The target is a PHP domain-containing protein from Acidobacteriota: MLVDLHVHTVFSGDAVMAPEELIARAEAMELGGIAVTEHDSYAASEATAALAEGSDLIVFRGIEVATDMGHLLVFGLEDDDWRTLQNPVTGVVPARSLVPYVLDRAGVVIAAHPFKSTSPSLGERVLSLSGVNIVEGFNGRCFSDENVRACQLAQAHGLRIVGGSGAHLVSEVGRCVTEFEERIETLSELVAALKAGRFRGRYYGRLAEW

The starting design is a 78-residue minibinder: MIEVYLELDPEGERFVNLIREDDTQFFFRIEGDSIRLIGSTGSPSSDEEEEALEEVLEFLKENGYDFDDYEEIELRSN

Structure prediction before any mutation:
């Protein structure tokens, strides 16, 4: 099953893609699923998930959380109560507080695009975060050498590799995907599959498009 | 098991990834009429890099993309 684990809509504020366009594009790309990971909000993906009801496309809801160390993808939370972790002076979420918070709630945390030069990124500091065992080694908005660096770090340290487009435009949807060995239909199944490590991140393209 | 992925990026550059059974990956970029190994996971030998390039070139040729006449085919040194 092919899933784009990292997409944004207009509800992130910096993306221009309507939820309807995202769903139609994901279907046209023959994706099995997408994960809507709006900036700093679980609630922001509710409308998009509701529009996919009755489609064969599975929509998962996650969060891209901005932290003091860079962006993290979070799955398994179903509310925004994690925001109580914000530093009251800076308004910034400490990564070292967020990770155990998510794990204690049976969730999973992924280091988003760890070497992306144009966004806050953990880099090698992901190795200092206990409980983060997955990196986004394939991000559709990264330069190819940034994805190579992420994959090299992951292989060298036994981290798992996912793929996500990071899409902010409809044309970006599905550039990178995660290929799961089995069909996944629920958020709890997605979290279990991410913890089990039976998946591969990759670029998604077809030779006929050359 | 050996898998070759062909990708088109938004800037018109093309990428080919060769994935070995041990999940070692070779990342090739095609830029006009040249092909380059831009990176790999693990620590492959120069012979392993050459074998990977040969497999990618054979796959591309079988799919109608012939690089035998190009001036530049580059491998990263170990």
């Amino acid at each position: 099953m092919l899933v784009d684990l990292h997409v944004h809509t207009v509800f992130s504020g910096d993306a221009v893609m309507a939820p309807e366009e995202l769903i139609a594009r994901a279907e046209a790309m023959e994706l099995g699923g997408i994960a809507v990971t709006e900036h700093d909000s679980y609630a922001a993906s509710e409308a998009t998930a509701a529009l996919a009801e009755g489609s064969d496309l599975i929509v998962f809801r996650g969060i891209e959380v901005a932290t003091d160390m860079g962006h993290l993808l979070v799955f398994g939370l179903e509310d925004d109560d994690w925001r109580t972790l914000q530093n009251p002076v800076t308004g910034v979420v400490p990564a070292r507080s967020l990770v155990p918070y998510v794990l204690d709630r049976a969730g999973v945390v992924i280091a988003a695009h760890p070497f992306k030069s144009t966004s806050p990124s953990l880099g090698e500091r992901v190795l200092s975060l206990s409980g983060v065992n997955i990196v986004e080694g394939f991000n559709g908005r990264c330069f190819s050498d940034e994805n190579v660096r992420a994959c090299q770090l992951a292989q060298a340290h036994g981290l798992r590799i996912v793929g996500g487009s990071g899409a902010h435009l409809v044309s970006e949807v599905g550039r990178c995907v995660t290929e799961f060995e089995e069909r996944i239909e629920t958020l709890s199944e997605l979290v279990a599959a991410l913890k089990a490590g039976r998946f591969r991140g990759r670029y998604y393209g077809r030779l006929a498009e050359w | 098991m050996i898998e070759v992925y062909l990708e088109l990026d938004p800037e018109g550059e093309r990428f080919v990834n060769l994935i070995r059974e041990d999940d070692t990956q070779f990342f090739f970029r095609i830029e006009g009429d040249s092909i380059r190994l831009i990176g790999s996971t693990g620590s492959p030998s120069s012979d392993e890099e050459e074998e990977a390039l040969e497999e990618v070139l054979e796959f591309l040729k079988e799919n109608g993309y012939d690089f035998d006449d190009y001036e530049e085919i580059e491998l990263r040194s170990n």

The site on the target combines a loop around F138 to F143, a helix bearing S144, V148, C151, Q152 and Q155, the loop residue R175, and the C-terminal stretch from R200 to W210. The binder meets it mainly with four strands. Its first strand follows the C-terminal stretch, where binder E3 forms a salt bridge with target R200, and several binder side chains gather around target W210. All structures and binding effects described here are computed, not measured. The best design so far, at first the starting design, is called the parent sequence.

Trial 1 makes F27A/N63D, which ranks below the parent sequence for predicted binding. Binder F27, on the third strand, lies against target F138, V148 and C151, and N63, on the helix, touches target L207. The variant cannot be placed reliably. Shrinking the ring to a methyl group and putting a charge beside a leucine could each be costly.

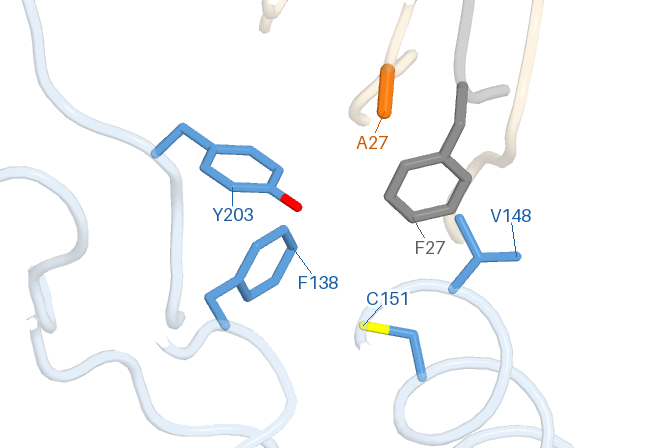
F27A is shown with the old side chain in gray, the new one in orange, and target F138, V148, C151 and Y203 in blue. In every panel, a dashed line is a polar contact in that particular model; only those that persist from model to model count as bonds in the text.

In trial 2, F27Y/L60F is expected to make binding poorer, and again no dependable pose emerges. Tyrosine adds a hydroxyl at the largely nonpolar patch under binder F27, while phenylalanine enlarges L60, a helix residue resting on target W210. Either could disturb a close fit.

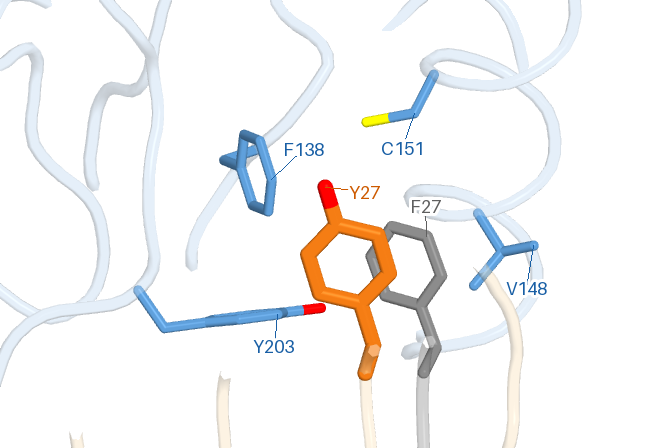
F27Y is shown with target F138, V148, C151 and Y203.

Trial 3 compares Y5L/R29Y with the parent sequence, and its predicted binding is judged worse. Binder Y5, on the first strand, lies against target R202, whereas R29, on the third, only grazes target S144. Leucine gives up a flat ring that suits an arginine neighbor, but with two mutations and an uncertain pose, the cause stays open.

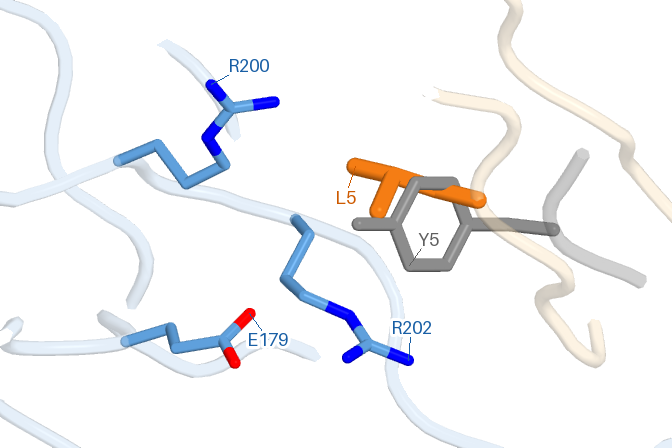
Y5L is shown with target E179, R200 and R202.

The Y5F/L6V variant of trial 4 is predicted to bind about as tightly as the parent sequence, though in a shifted pose. Binder position 5 moves from target R202 to L207 and W210, which L6 previously touched, and V6 meets Y203 and Y204 instead. Binder E3 loses its salt bridge and Q25 reaches target F138. One set of contacts seems to substitute for another, and the parent sequence stays.

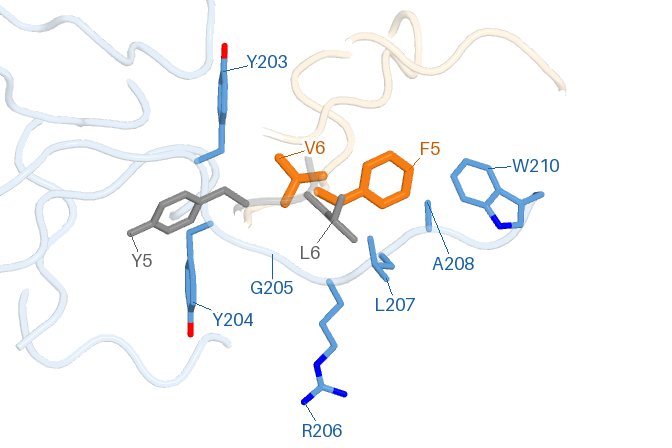
Y5F/L6V is shown near target Y203, Y204, L207 and W210, with the old binder laid onto the new pose.

Trial 5, P10G, ranks level with the parent sequence for predicted binding. Binder P10, in the loop after the first strand, touches target R175, while glycine makes no lasting contact. Elsewhere, binder E3 gains a salt bridge with target R202 and V4 meets L207, but Y5 leaves R202 and V16 leaves W210. The changes appear to cancel, and the proline remains.

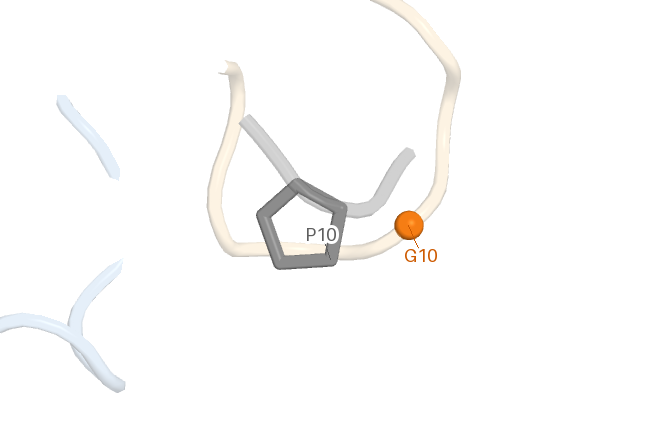
P10G is shown with the old binder laid onto the new pose and no target residue near enough to draw.

With R14N/N63D in trial 6, binding is predicted to be poorer, and the binder's placement is uncertain. Asparagine shortens R14, a second-strand residue lying against target W210, and aspartate again brings a charge toward target L207. Both variants carrying N63D fall behind, which casts suspicion on it without isolating it.

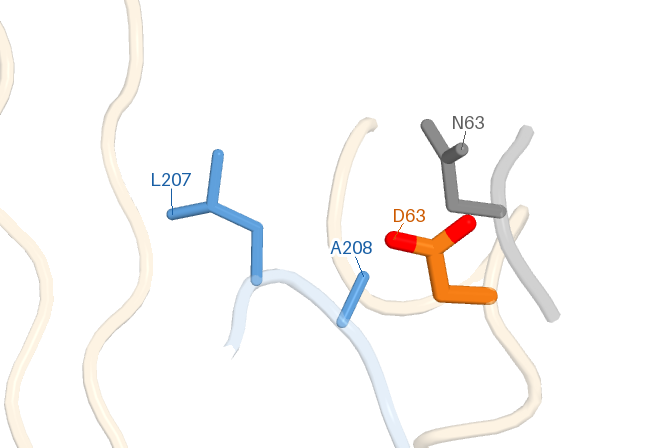
N63D is shown with target L207 and A208.

Trial 7 tests E7S, and its predicted binding is judged better. Like the glutamate, serine on the binder's first strand touches target Y203, but its backbone also hydrogen-bonds to W210. Binder P10 now rests against target R141, C142 and F143, while Y65 loses L207. A small, neutral side chain probably lets the strand and its following loop settle closer. The E7S variant becomes the parent sequence.

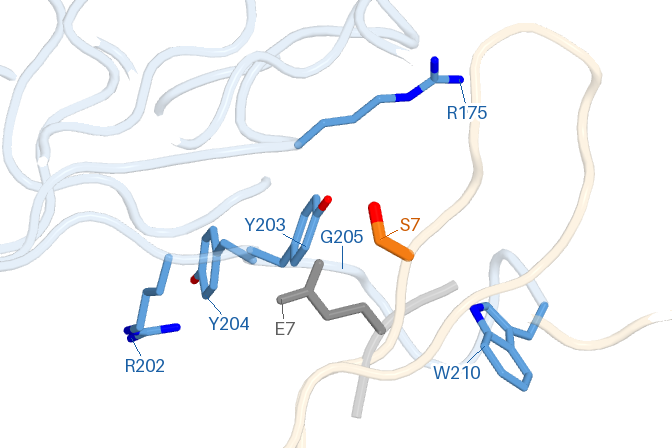
E7S is shown with target R175, Y203, Y204 and W210.

On its own, R14Q in trial 8 is expected to bind as tightly as the parent sequence. Binder R14 lies against target W210 and hydrogen-bonds to its backbone, and glutamine does both, although a backbone hydrogen bond between binder L6 and target G205 is lost. Reach and a hydrogen-bond donor seem to matter more here than positive charge. R14 is retained.

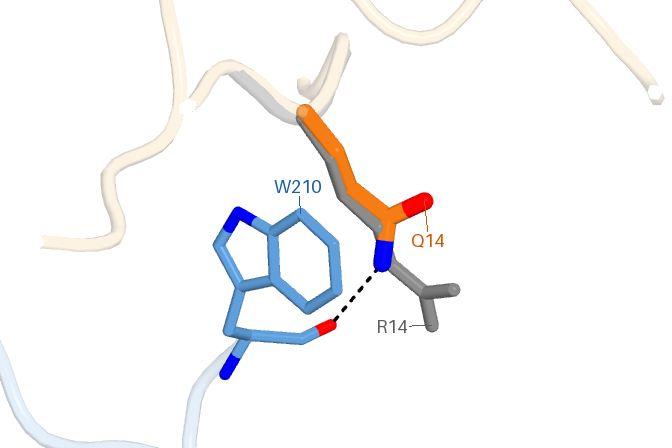
R14Q is shown with target W210.

Trial 9 makes N17Q/I38D, which ranks above the parent sequence for predicted binding. On the binder's second strand, N17 touches target Y203, while the longer glutamine also reaches F138 and hydrogen-bonds to the Y203 backbone. On the fourth strand, aspartate trades the contact of I38 with target S144 and V148 for a hydrogen bond to S144.

Binder E3 also stops sitting close to the like-charged target E179, though the L6 bond to target G205 and the F27 contact with C151 are lost. The new hydrogen bonds plausibly outweigh those losses, but neither mutation can be credited alone. Both are carried forward.

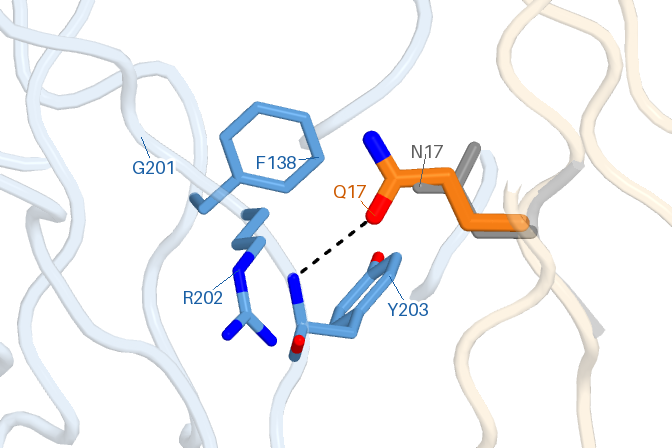
N17Q is shown with target F138, R202 and Y203.

In trial 10, E3I/L6P is expected to make binding far poorer, and no trustworthy pose is found. Isoleucine cannot keep binder E3's salt bridge with target R200. Proline replaces a leucine that touches target W210 and, having no amide hydrogen, tends to disrupt a strand. Either may contribute.

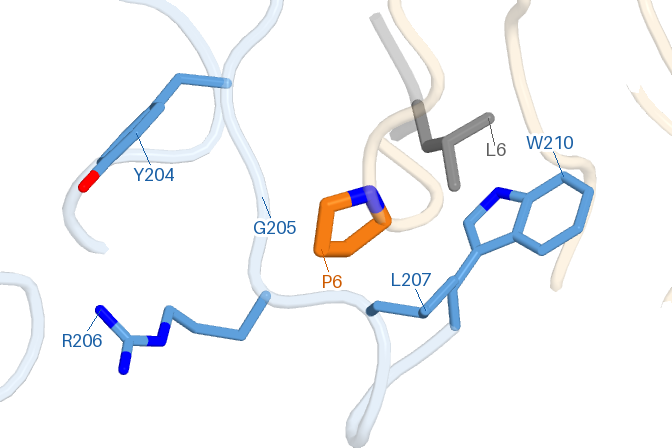
L6P is shown near target G205, L207 and W210, with the variant laid onto the earlier design's pose.

Trial 11 tests L6R, and its predicted binding is judged far worse. Arginine exchanges the leucine's nonpolar contact with target W210 for a hydrogen bond to that residue's backbone, and the pose shifts. Binder M1 and E3 now engage target R202, with E3 also touching Y203, but E3 loses R200, Y5 loses R202 and S7 loses Y203. A long, charged residue here apparently pulls the first strand out of place.

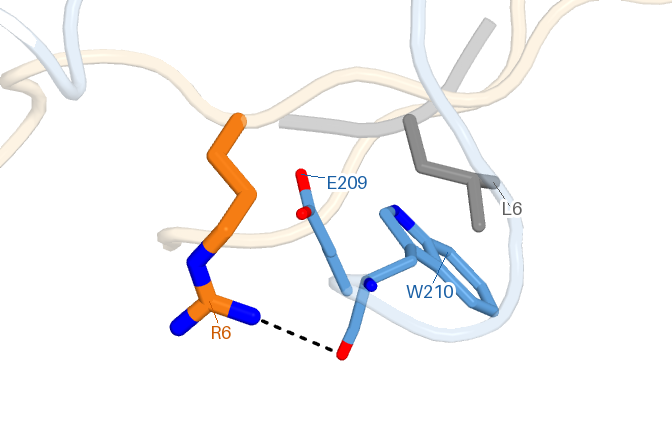
L6R is shown near target E209 and W210, with the old binder laid onto the new pose.

The Y5Q/R14E variant of trial 12 is predicted to bind far less tightly than the parent sequence, and its position is unresolved. Binder Y5 by now hydrogen-bonds to target R200 and lies against R202 and Y203, a surface that suits a ring. At position 14, glutamate cannot donate the hydrogen bond that arginine and glutamine give to the target W210 backbone. The two effects cannot be separated.

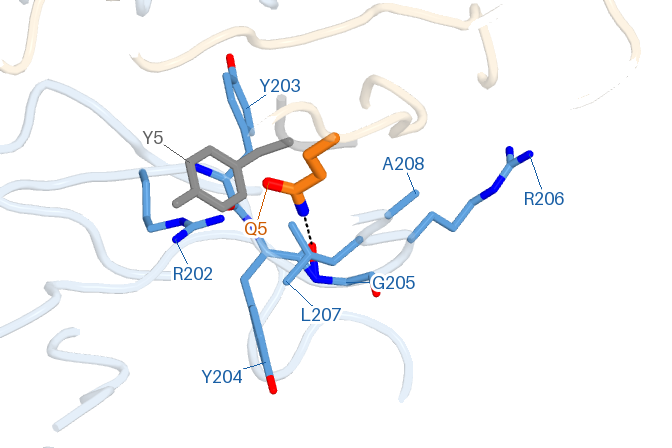
Y5Q is shown with target R202, Y203, Y204 and L207.

Trial 13, P10A/R76L, ranks below the parent sequence for predicted binding. Alanine keeps the proline's contacts with target R141, C142 and F143 and adds a backbone hydrogen bond to C142, while binder L6 regains its bond to G205. Binder position 76, in a loop, stays clear of the target with either residue. The contacts do not explain the decline.

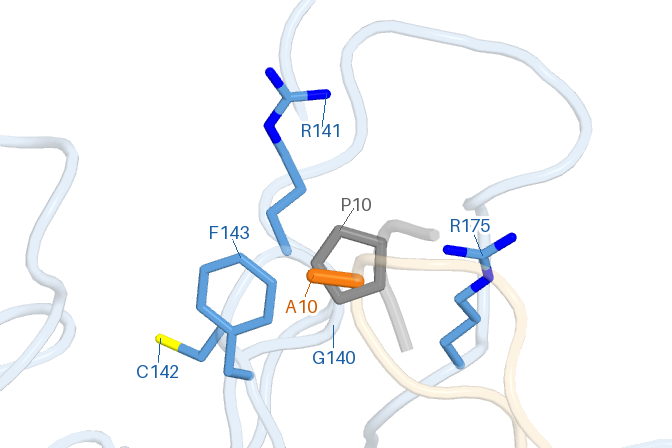
P10A is shown with target R141, C142, F143 and R175.

With S7E/Q17N in trial 14, binding is predicted to be far poorer, and no reliable pose remains. Both positions return to their starting residues, removing the binder side chains that hydrogen-bond to the target backbone, S7 at R175 and Q17 at Y203. This agrees with trial 7 on serine but does not isolate the contribution of Q17.

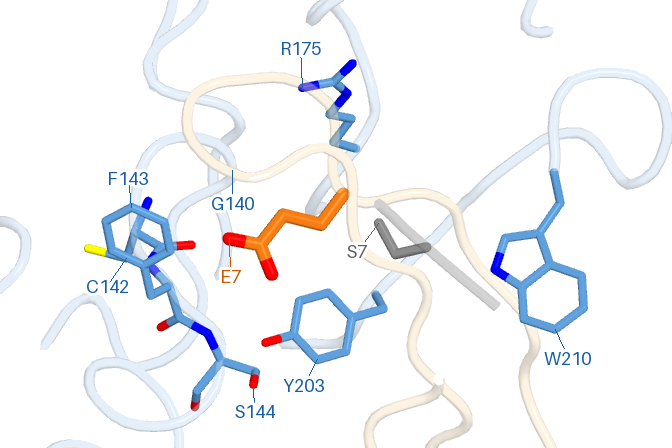
S7E is shown near target R175, Y203 and W210, with the variant laid onto the earlier design's pose.

Trial 15 compares F15V/R76K with the parent sequence, and its predicted binding is judged far better. On the binder's second strand, F15 touches target S144 and Y203, whereas valine touches only Y203. Position 76 still makes no lasting contact. Binder L6 regains its backbone bond to target G205, S7 hydrogen-bonds to the Y204 backbone, and L8 moves from W210 to R175. A smaller, strand-favoring residue may let the sheet sit closer, though valine is never tested alone. Both mutations enter the parent sequence.

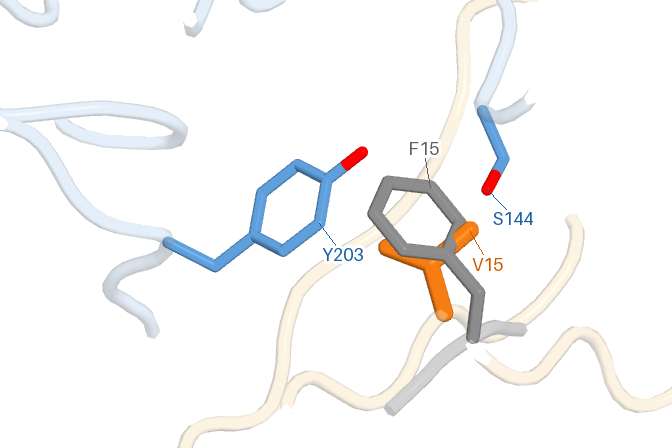
F15V is shown with target S144 and Y203.

The Y5F/T41L variant of trial 16 is expected to bind about as tightly as the parent sequence. Phenylalanine loses the hydrogen bond to target R200 but lies against R200, R202 and Y203, suggesting that the ring matters more than the hydroxyl. In a binder loop, leucine keeps T41's contact with target C151 and swaps Q155 for Q152. Neither mutation is kept.

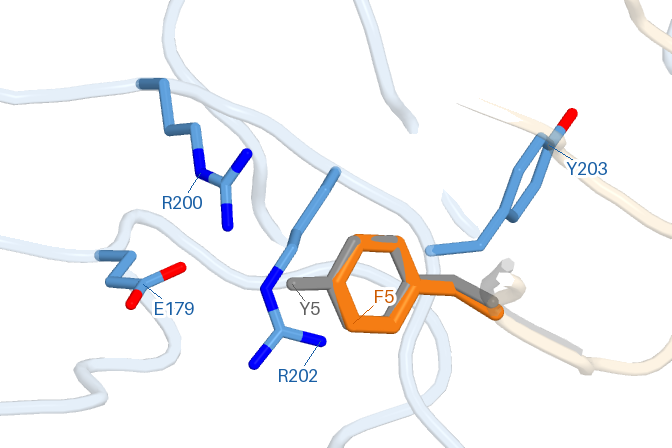
Y5F is shown with target R200, R202 and Y203.

Trial 17, S7D, ranks far below the parent sequence for predicted binding. Aspartate touches target R175 and Y203 and keeps the backbone bond to W210, but loses serine's hydrogen bonds to the R175 and Y204 backbones. Binder L8 slips from R175 back to W210, and D9 loses F143 and its backbone bond to R175. A carboxylate is probably a poor fit among backbone carbonyls, even near an arginine, which would also explain why serine outperforms glutamate.

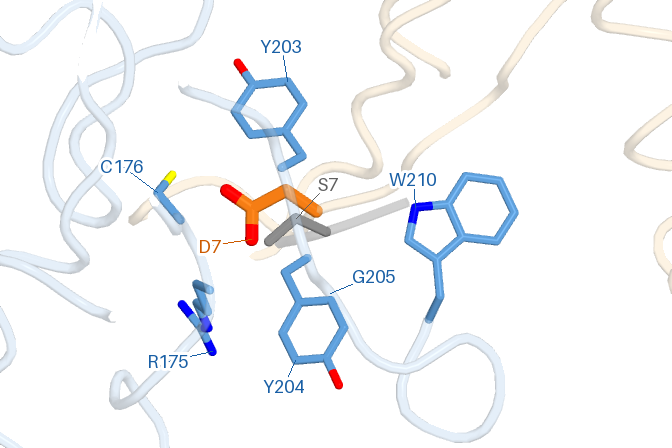
S7D is shown with target R175, Y203, Y204 and W210.

In trial 18, L8I/E13N is predicted to leave binding comparable. Isoleucine on the binder's first strand keeps the contact with target R175 and adds W210, while position 13, on the second strand, stays off the target. Binder D9 loses its contacts with target F143 and R175, perhaps offsetting the gain. The parent sequence stays.

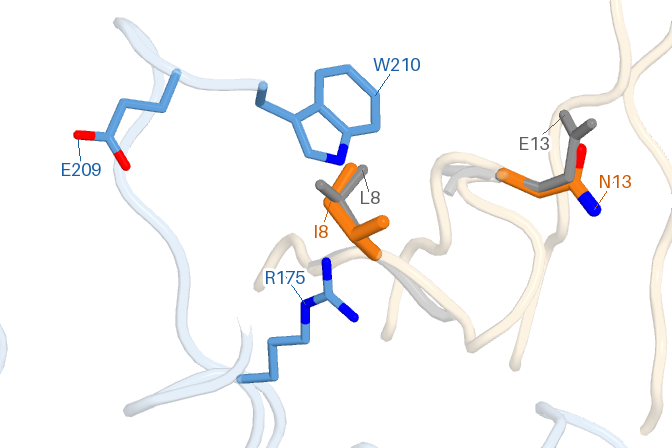
L8I/E13N is shown with target R175, E209 and W210.

The best design comes from trial 15 and carries E7S/F15V/N17Q/I38D/R76K. Its modelled interface is confident, and its predicted binding is far better than that of the starting design.

The final sequence is: MIEVYLSLDPEGERVVQLIREDDTQFFFRIEGDSIRLDGSTGSPSSDEEEEALEEVLEFLKENGYDFDDYEEIELKSN

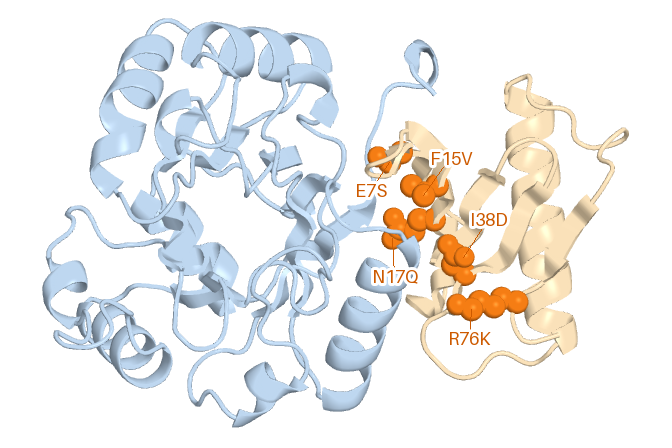
The final complex is shown with the target in pale blue, the binder in pale orange, and side chains that differ from the start as orange spheres.

For this target, the predictions favor a binder whose first strand lies closely along the C-terminal stretch and hydrogen-bonds to its backbone. The clearest preference is a small, neutral hydrogen-bond donor, serine, at binder position 7. Around it, they favor an aromatic ring at 5 against target R202 and Y203, a nonpolar residue at 6 beside W210, and leucine or isoleucine at 8 by R175. Position 14 suits a long donor, arginine or glutamine, directed at the W210 backbone. V15 and Q17 beside target Y203, and D38 at S144, belong to the favored design, although each arrives with a second mutation.

The rest of the modelled interface has E3 paired with target R200, P10 against R141 to F143, F27 on F138, V148 and Y203, and binder residues 40 to 42 along the target helix. V16, I30, L60 and Y65 surround target W210. The predictions argue most directly against an acid at binder position 7 and arginine at 6. On the weaker evidence of paired mutations, they also discourage proline at 6, losing the ring at 5, replacing F27, and acids at 14 or 63.